The target is a calcineurin-like phosphoesterase domain-containing protein from Chloroflexota: MRYAIIADIHSNLTAFQAVLDDIQTQERVDKIWCLGDIVGYGPDPHECIELLRKTDHICVAGNHDRAVIGMLDLSGFNPNAAEAVEWTIEKLSNGDITYLKNLPERIEDDDFLLVHGSPREPIMEYILSVSVARQNFDCFRTKYCLIGHTHVPQAYSLDEKNNCTVNRFLPTIKLITGNTRLIINPGAVGQPRDGNPEASYAIYDNQTRVVRLRRVPYDMRLTQDRIMESGLPPRLAARLETGE

The starting design is a minibinder of 94 residues: GLEELLRAMPNMDFDQLFEVAEDIVQAYKKNGDVTEDELQILVKLADVLVAKYGNDLEDAIYYTRYQVLELTMIVYKKQGRYDELRAFREKHGV

Predicted starting complex, target first:
Amino acid sequence: MRYAIIADIHSNLTAFQAVLDDIQTQERVDKIWCLGDIVGYGPDPHECIELLRKTDHICVAGNHDRAVIGMLDLSGFNPNAAEAVEWTIEKLSNGDITYLKNLPERIEDDDFLLVHGSPREPIMEYILSVSVARQNFDCFRTKYCLIGHTHVPQAYSLDEKNNCTVNRFLPTIKLITGNTRLIINPGAVGQPRDGNPEASYAIYDNQTRVVRLRRVPYDMRLTQDRIMESGLPPRLAARLETGE
Amino acid sequence: GLEELLRAMPNMDFDQLFEVAEDIVQAYKKNGDVTEDELQILVKLADVLVAKYGNDLEDAIYYTRYQVLELTMIVYKKQGRYDELRAFREKHGV
């Protein structure tokens, strides 16, 4: 089976559609693994939820998904993120709210744990360092874990001697499952933060045991125009060009 | 040692400061309080994060700074250190 691994769609319908088109035309996949943050920041929250719901998928809750339904306090959100959450609340249908409320914090499928932030604290903890990753390897029983939240594609490995290392996850790199325990981040569909503005996602093939990253160009100006037209903070449009 | 860590923190990058912050936050969640050494680390960490990253809106940086500031205030309240709490709030605008 082939799985598409997506995270941090962030209401960027144009980027999300480009990823789905890439899946259909270049990479044939059987199921989508979504690591949350379907909403937040971007101008198309309802449309992204509806598009995801049309796919054969599983999805965990991200911090923005919880915030827009009143299940998470906004005081830890930066001002632009918090404003986008407040704006997004007014755009959700009752069906959207019900879908988001039913998202679990964690899912196990195959040998993988799916969480948004981390196994230790699924909604809010960032895995940004080898030390935090190492501690999180003690917090799940599956061989592999998939995370989002940082918007940066990365892979953490734990060897048989419990040494944890980090590697950049680039499209030129193949991660082979079965050698070590792994924590893998596919980067962001809707708001990349690794300096590359193209949408980021990964493909897992359980026959070859390979995880590989893909970067997908999309009509970014369309997203930027919709952000500006919506009255969302202008920096949320500007940042898309740099992938920051 | 404690003194080595406190002296090194102003020169740490964000990833290093993040690790220090996460260790203290996790210790507090486990124990329901912090040690005197951990409180000194929190206070220094707040100073360094505000000085180096106080205007940074990046999500992880903003959230880490928020957690350190909030936890320090919670601990001061819990330990009845109201003069220190008042000075801390004024210093960081919280």

The site consists mostly of target loops. The binder's helix 2 lies along the stretch from target Arg120 to Gln135, which mixes charged and hydrophobic side chains. Helix 4 and the loop before it cover target Ser75 to Pro79 and also reach Tyr41, Met124, Tyr126 and Arg193.

All structures and outcomes here come from computation, with nothing measured at the bench. Each variant makes one substitution in the working design, the best binder so far, and is compared with it.

## Variant 1: Asp59 to Gln

Replacing Asp59 with Gln in helix 4 makes the binder much less likely to bind, by the model. The aspartate hydrogen-bonds to target Tyr41 and Asn78 and forms a salt bridge with Arg193. With glutamine, the binder has no reliable placement, probably because the longer, neutral side chain suits neither the spacing nor the charge.

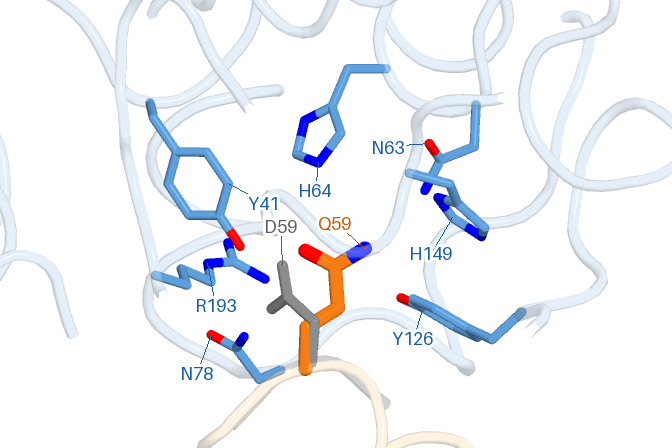
Binder Asp59 (gray) to Gln (orange), laid onto the working design's pose, with target residues including Tyr41, Asn78 and Arg193 in blue. The close-ups each come from a single predicted structure, whose polar contacts are dashed; the description keeps to bonds found in a majority of the models.

## Variant 2: Tyr63 to Ile

Changing Tyr63 to Ile, also in helix 4, makes predicted binding far less likely. The tyrosine ring rests against target Gly76, Met124 and Tyr126, whereas the variant yields no dependable complex. A shorter, branched side chain may be unable to span that surface.

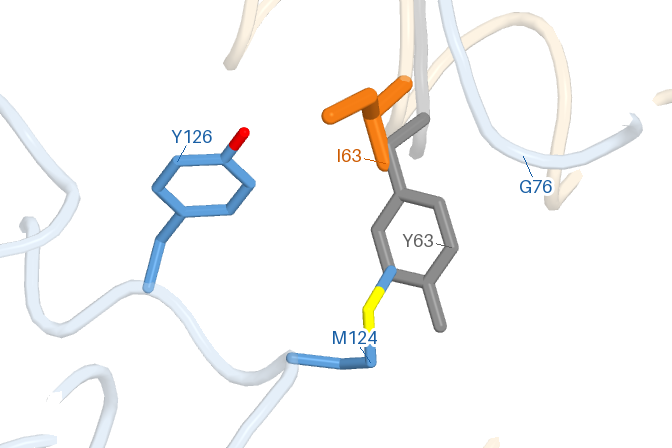
Tyr63 to Ile, with target Gly76, Met124 and Tyr126.

## Variant 3: Tyr62 to Arg

With Tyr62 changed to Arg, the model finds the design much less likely to bind. This helix 4 tyrosine lies along target Gly76, Phe77, Asn78 and Pro79. Arginine leaves the binder's position uncertain, suggesting that a flexible, charged chain is a poor substitute for a broad ring against this loop.

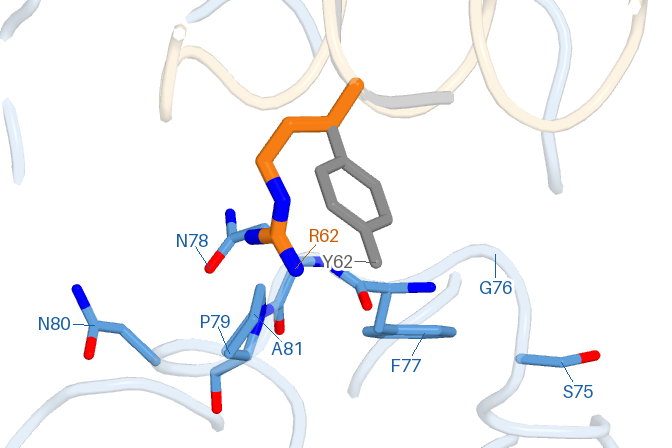
Tyr62 to Arg, overlaid on the working design's pose beside target Gly76, Phe77, Asn78 and Pro79.

## Variant 4: Asp59 to Pro

Substituting Pro for Asp59 sharply lowers the modelled likelihood of binding. No convincing complex emerges. Proline cannot reproduce the aspartate's polar bonds to target Tyr41, Asn78 and Arg193, and its ring may also strain the binder's backbone.

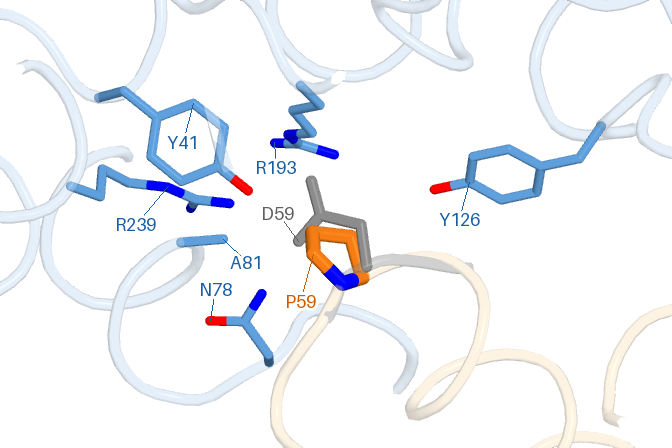
Asp59 to Pro, overlaid on the working design's pose near target Tyr41, Asn78 and Arg193.

## Variant 5: Phe18 to Asn

Changing Phe18 to Asn in helix 2 leaves the design about as likely to bind, by the model. Phenylalanine nestles against target Tyr126, Leu128 and Val132, which asparagine only grazes. Binder Glu22 also loses contact with target Val132, and binder Tyr66 loses its hydrogen bond to target Ser75. The contacts do not explain why these losses are tolerated. The working design keeps Phe18.

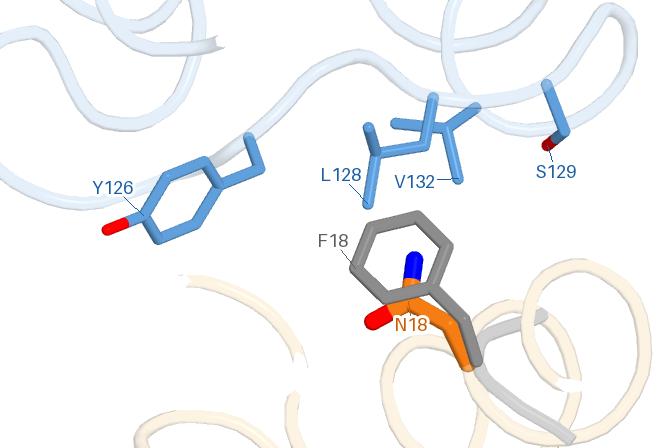
Phe18 to Asn, with target Tyr126, Leu128, Ser129 and Val132.

## Variant 6: Leu85 to Ala

Trimming Leu85 to Ala in helix 5 makes binding neither more nor less likely in the prediction. Neither side chain has a lasting contact with the target, which fits the outcome. Leu85 stays.

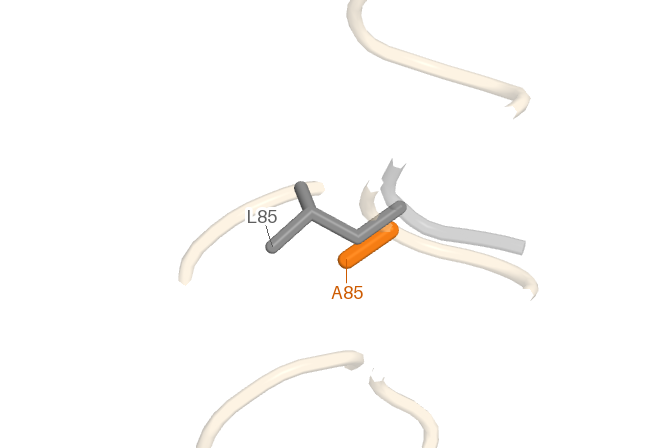
Leu85 to Ala, with no target residue near enough to draw.

## Variant 7: Glu58 to Val

When Glu58 becomes Val, the design is predicted to be far less likely to bind. From the loop before helix 4, glutamate forms a salt bridge with target Arg193, while valine finds no steady partner. The binder shifts, and its Leu57 and Asp59 lose their packing against target Pro79 and Arg193, respectively. The salt bridge therefore seems to help seat this whole segment.

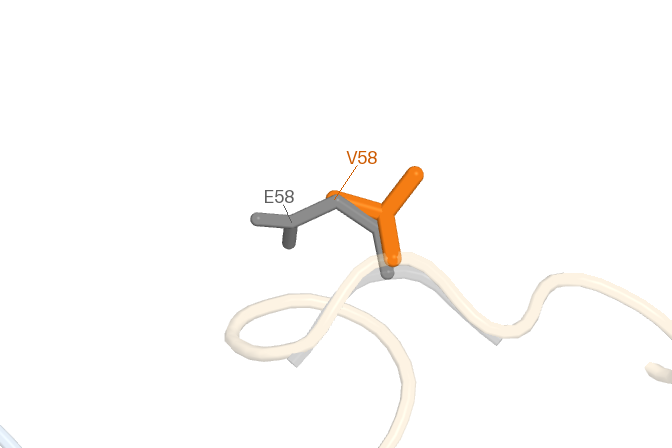
Glu58 to Val, with the earlier binder laid onto the new pose and no target residue near enough to draw.

## Variant 8: Asp59 to Glu

Lengthening Asp59 to Glu makes binding much less likely, by the model. The charge is preserved, yet the binder can no longer be placed with confidence. Taken with glutamine and proline, this suggests that target Tyr41, Asn78 and Arg193 call for a carboxylate at aspartate's particular reach.

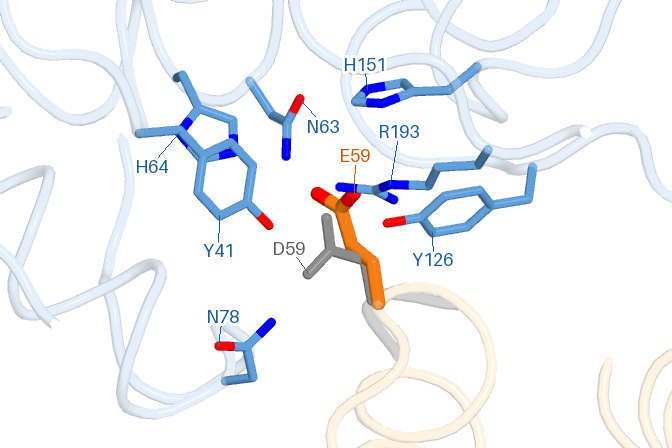
Asp59 to Glu, overlaid on the working design's pose near target Tyr41, Asn78 and Arg193.

## Variant 9: Glu19 to Asp

Shortening Glu19 to Asp in helix 2 makes binding more likely, by the model. Glutamate hydrogen-bonds to target Ser129 and leans against both it and Ser131. Aspartate keeps only the hydrogen bond. One possible reason for the gain is that a shorter side chain gives up less freedom to make the same bond. Asp19 enters the working design.

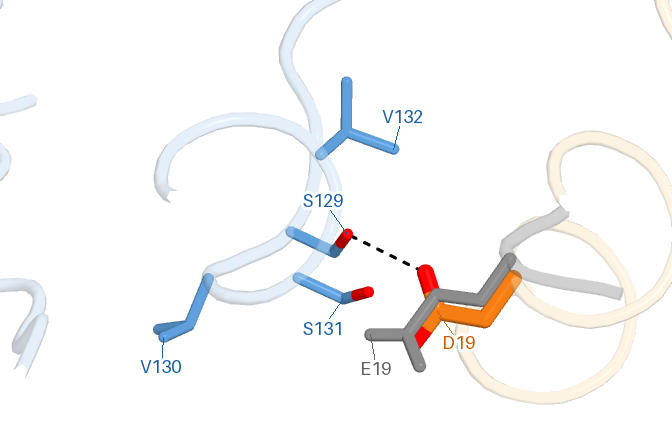
Glu19 to Asp, with target Ser129, Val130, Ser131 and Val132.

## Variant 10: Ile24 to Val

Exchanging Ile24 for Val in helix 2 leaves the computed likelihood of binding essentially unchanged. Neither residue steadily engages the target. A salt bridge appears between binder Glu22 and target Arg120 without evident benefit, and Ile24 is retained.

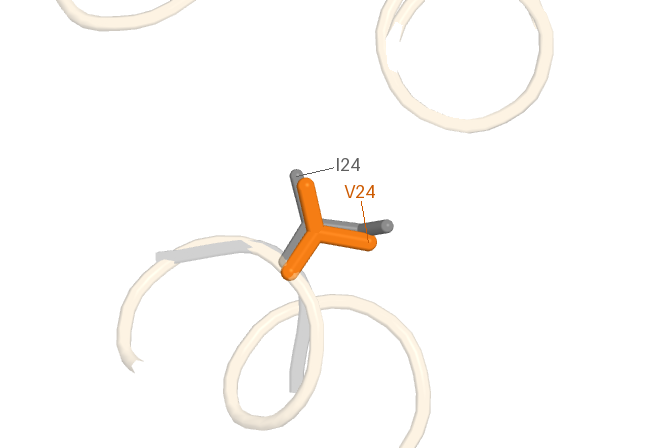
Ile24 to Val, with no target residue within drawing range.

## Variant 11: Glu22 to Ser

With Glu22 changed to Ser, the model rates the design more likely to bind. This helix 2 glutamate touches target Val132 but also sits close to the negative charge of target Glu125. Serine only brushes those residues and target Arg120, so the gain plausibly comes from relieving repulsion. Ser22 is carried forward alongside Asp19.

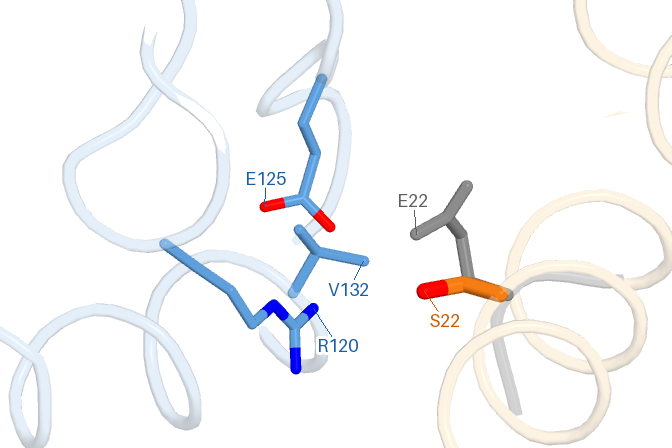
Glu22 to Ser, with target Arg120, Glu125 and Val132.

## Variant 12: Tyr63 to Ile

In the updated working design, Tyr63 to Ile again makes predicted binding far less likely. This time the contacts can be read: isoleucine still meets target Gly76 and Tyr126 but no longer reaches Met124. Binder Phe18 also loses a contact with target Ser129 that the working design has. This supports the idea that position 63 needs the span of a ring.

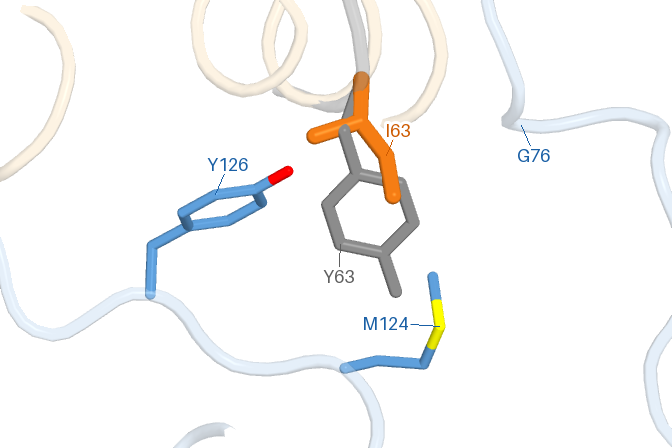
Tyr63 to Ile, beside target Gly76, Met124 and Tyr126.

## Variant 13: Phe18 to Ile

Replacing Phe18 with Ile gives a design that the model considers less likely to bind. The ring contacts target Tyr126, Leu128, Ser129 and Val132, while isoleucine merely skims Tyr126 and Leu128. Binder Ser22 gains a hydrogen bond to target Arg120. Lost packing cannot be the whole explanation, since asparagine is tolerated here in the starting design. Isoleucine's branched shape or the changed neighbors at binder positions 19 and 22 may matter. Phe18 remains.

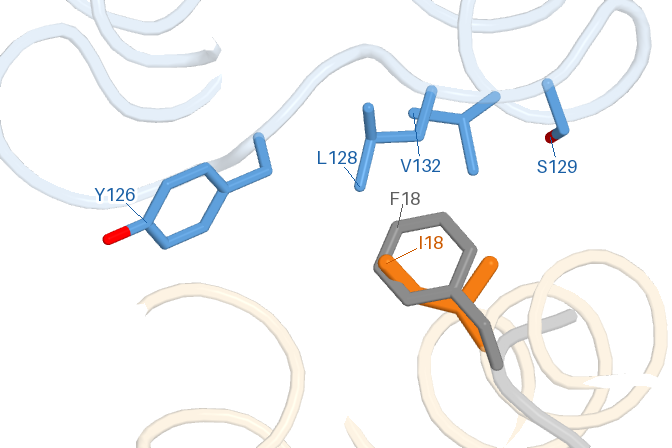
Phe18 to Ile, with target Tyr126, Leu128, Ser129 and Val132.

## Variant 14: Gln26 to Lys

Changing Gln26 to Lys in helix 2 makes binding much less likely in the model. Glutamine lies against target Arg120 and hydrogen-bonds to Glu121. Although lysine could in principle pair with that glutamate, no trustworthy arrangement is found. Repulsion from target Arg120 or loss of the amide may be responsible.

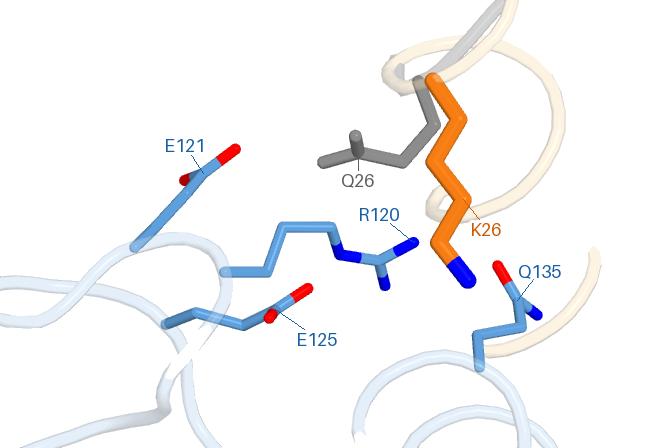
Gln26 to Lys, overlaid on the working design's pose near target Arg120, Glu121, Glu125 and Gln135.

## Variant 15: Ser22 to Arg

Putting Arg in place of Ser22 greatly reduces the predicted likelihood of binding. Serine sits lightly beside target Arg120, Glu125 and Val132, whereas arginine leaves the complex poorly defined. Both glutamate and arginine rank below serine, perhaps because a long side chain of either charge meets a like charge on the target here.

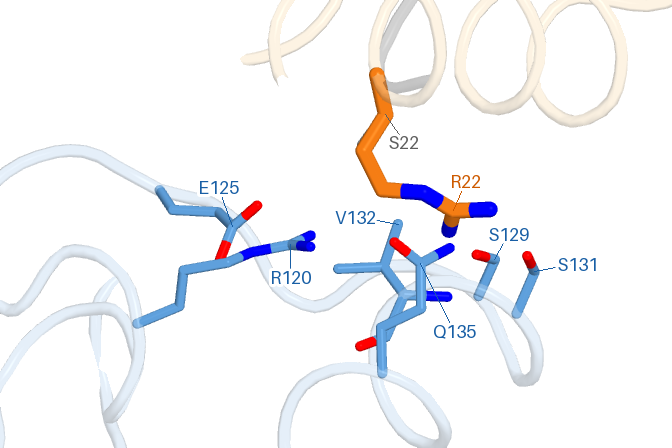
Ser22 to Arg, overlaid on the working design's pose near target Arg120, Glu125 and Val132.

## Variant 16: Asp15 to Ile

When Asp15 in helix 2 becomes Ile, the design is more likely to bind, by the model. Aspartate has no steady target partner, while isoleucine makes glancing contact with target Leu128 and Ser129. A nonpolar group may suit that leucine's surroundings better than a charge, though so light a contact leaves the reason uncertain. Ile15 joins the working design.

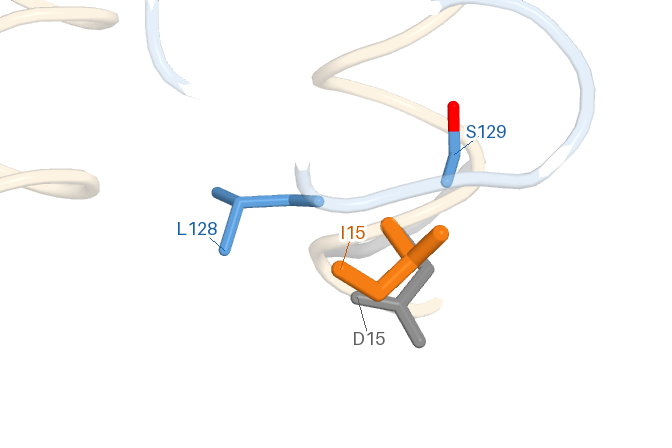
Asp15 to Ile, with target Leu128 and Ser129.

## Variant 17: Tyr63 to Phe

Converting Tyr63 to Phe leaves predicted binding about as likely as before. Phenylalanine keeps the contacts with target Gly76, Met124 and Tyr126, implying that the ring does the work and the hydroxyl is dispensable. Tyr63 is kept.

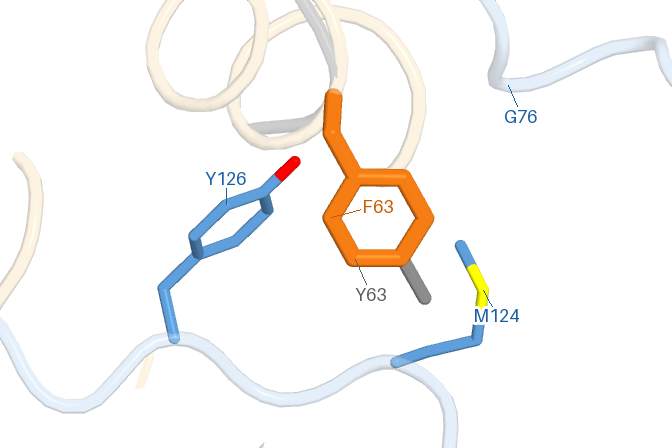
Tyr63 to Phe, with target Gly76, Met124 and Tyr126.

## The final design and what the target favors

The best design overall combines Asp15 to Ile, Glu19 to Asp and Glu22 to Ser. By the model, it is far more likely to bind than the starting design, and its interface is predicted with confidence.

Its sequence is: GLEELLRAMPNMDFIQLFDVASDIVQAYKKNGDVTEDELQILVKLADVLVAKYGNDLEDAIYYTRYQVLELTMIVYKKQGRYDELRAFREKHGV

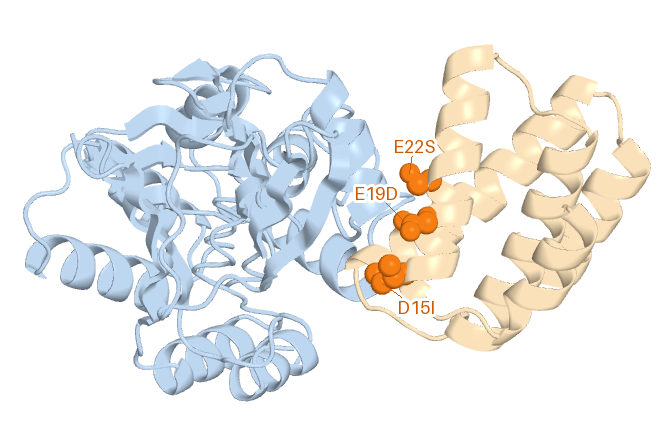
The final complex, with the target pale blue, the binder pale orange and the side chains that differ from the start as orange spheres.

Around the binder's helix 4, the predictions favor an acidic pair followed by aromatic rings. Glu58 and Asp59 engage target Arg193, with Asp59 also bonding to target Tyr41 and Asn78. Binder Tyr62 covers the target loop from Gly76 to Pro79, and either Tyr or Phe at position 63 spans target Gly76, Met124 and Tyr126.

Along helix 2, they favor nonpolar Ile at 15, a short Asp at 19 for target Ser129, a small, neutral Ser at 22, and Gln at 26 for target Glu121. Phe is a sound choice at 18, although Asn does about as well in the starting design.

The predictions argue against replacing binder Asp59, even with Glu, and against Val at 58, Arg at 62, or Ile at 18 or 63. They also disfavor long, charged side chains at binder positions 22 and 26, where the target presents positive and negative charges side by side.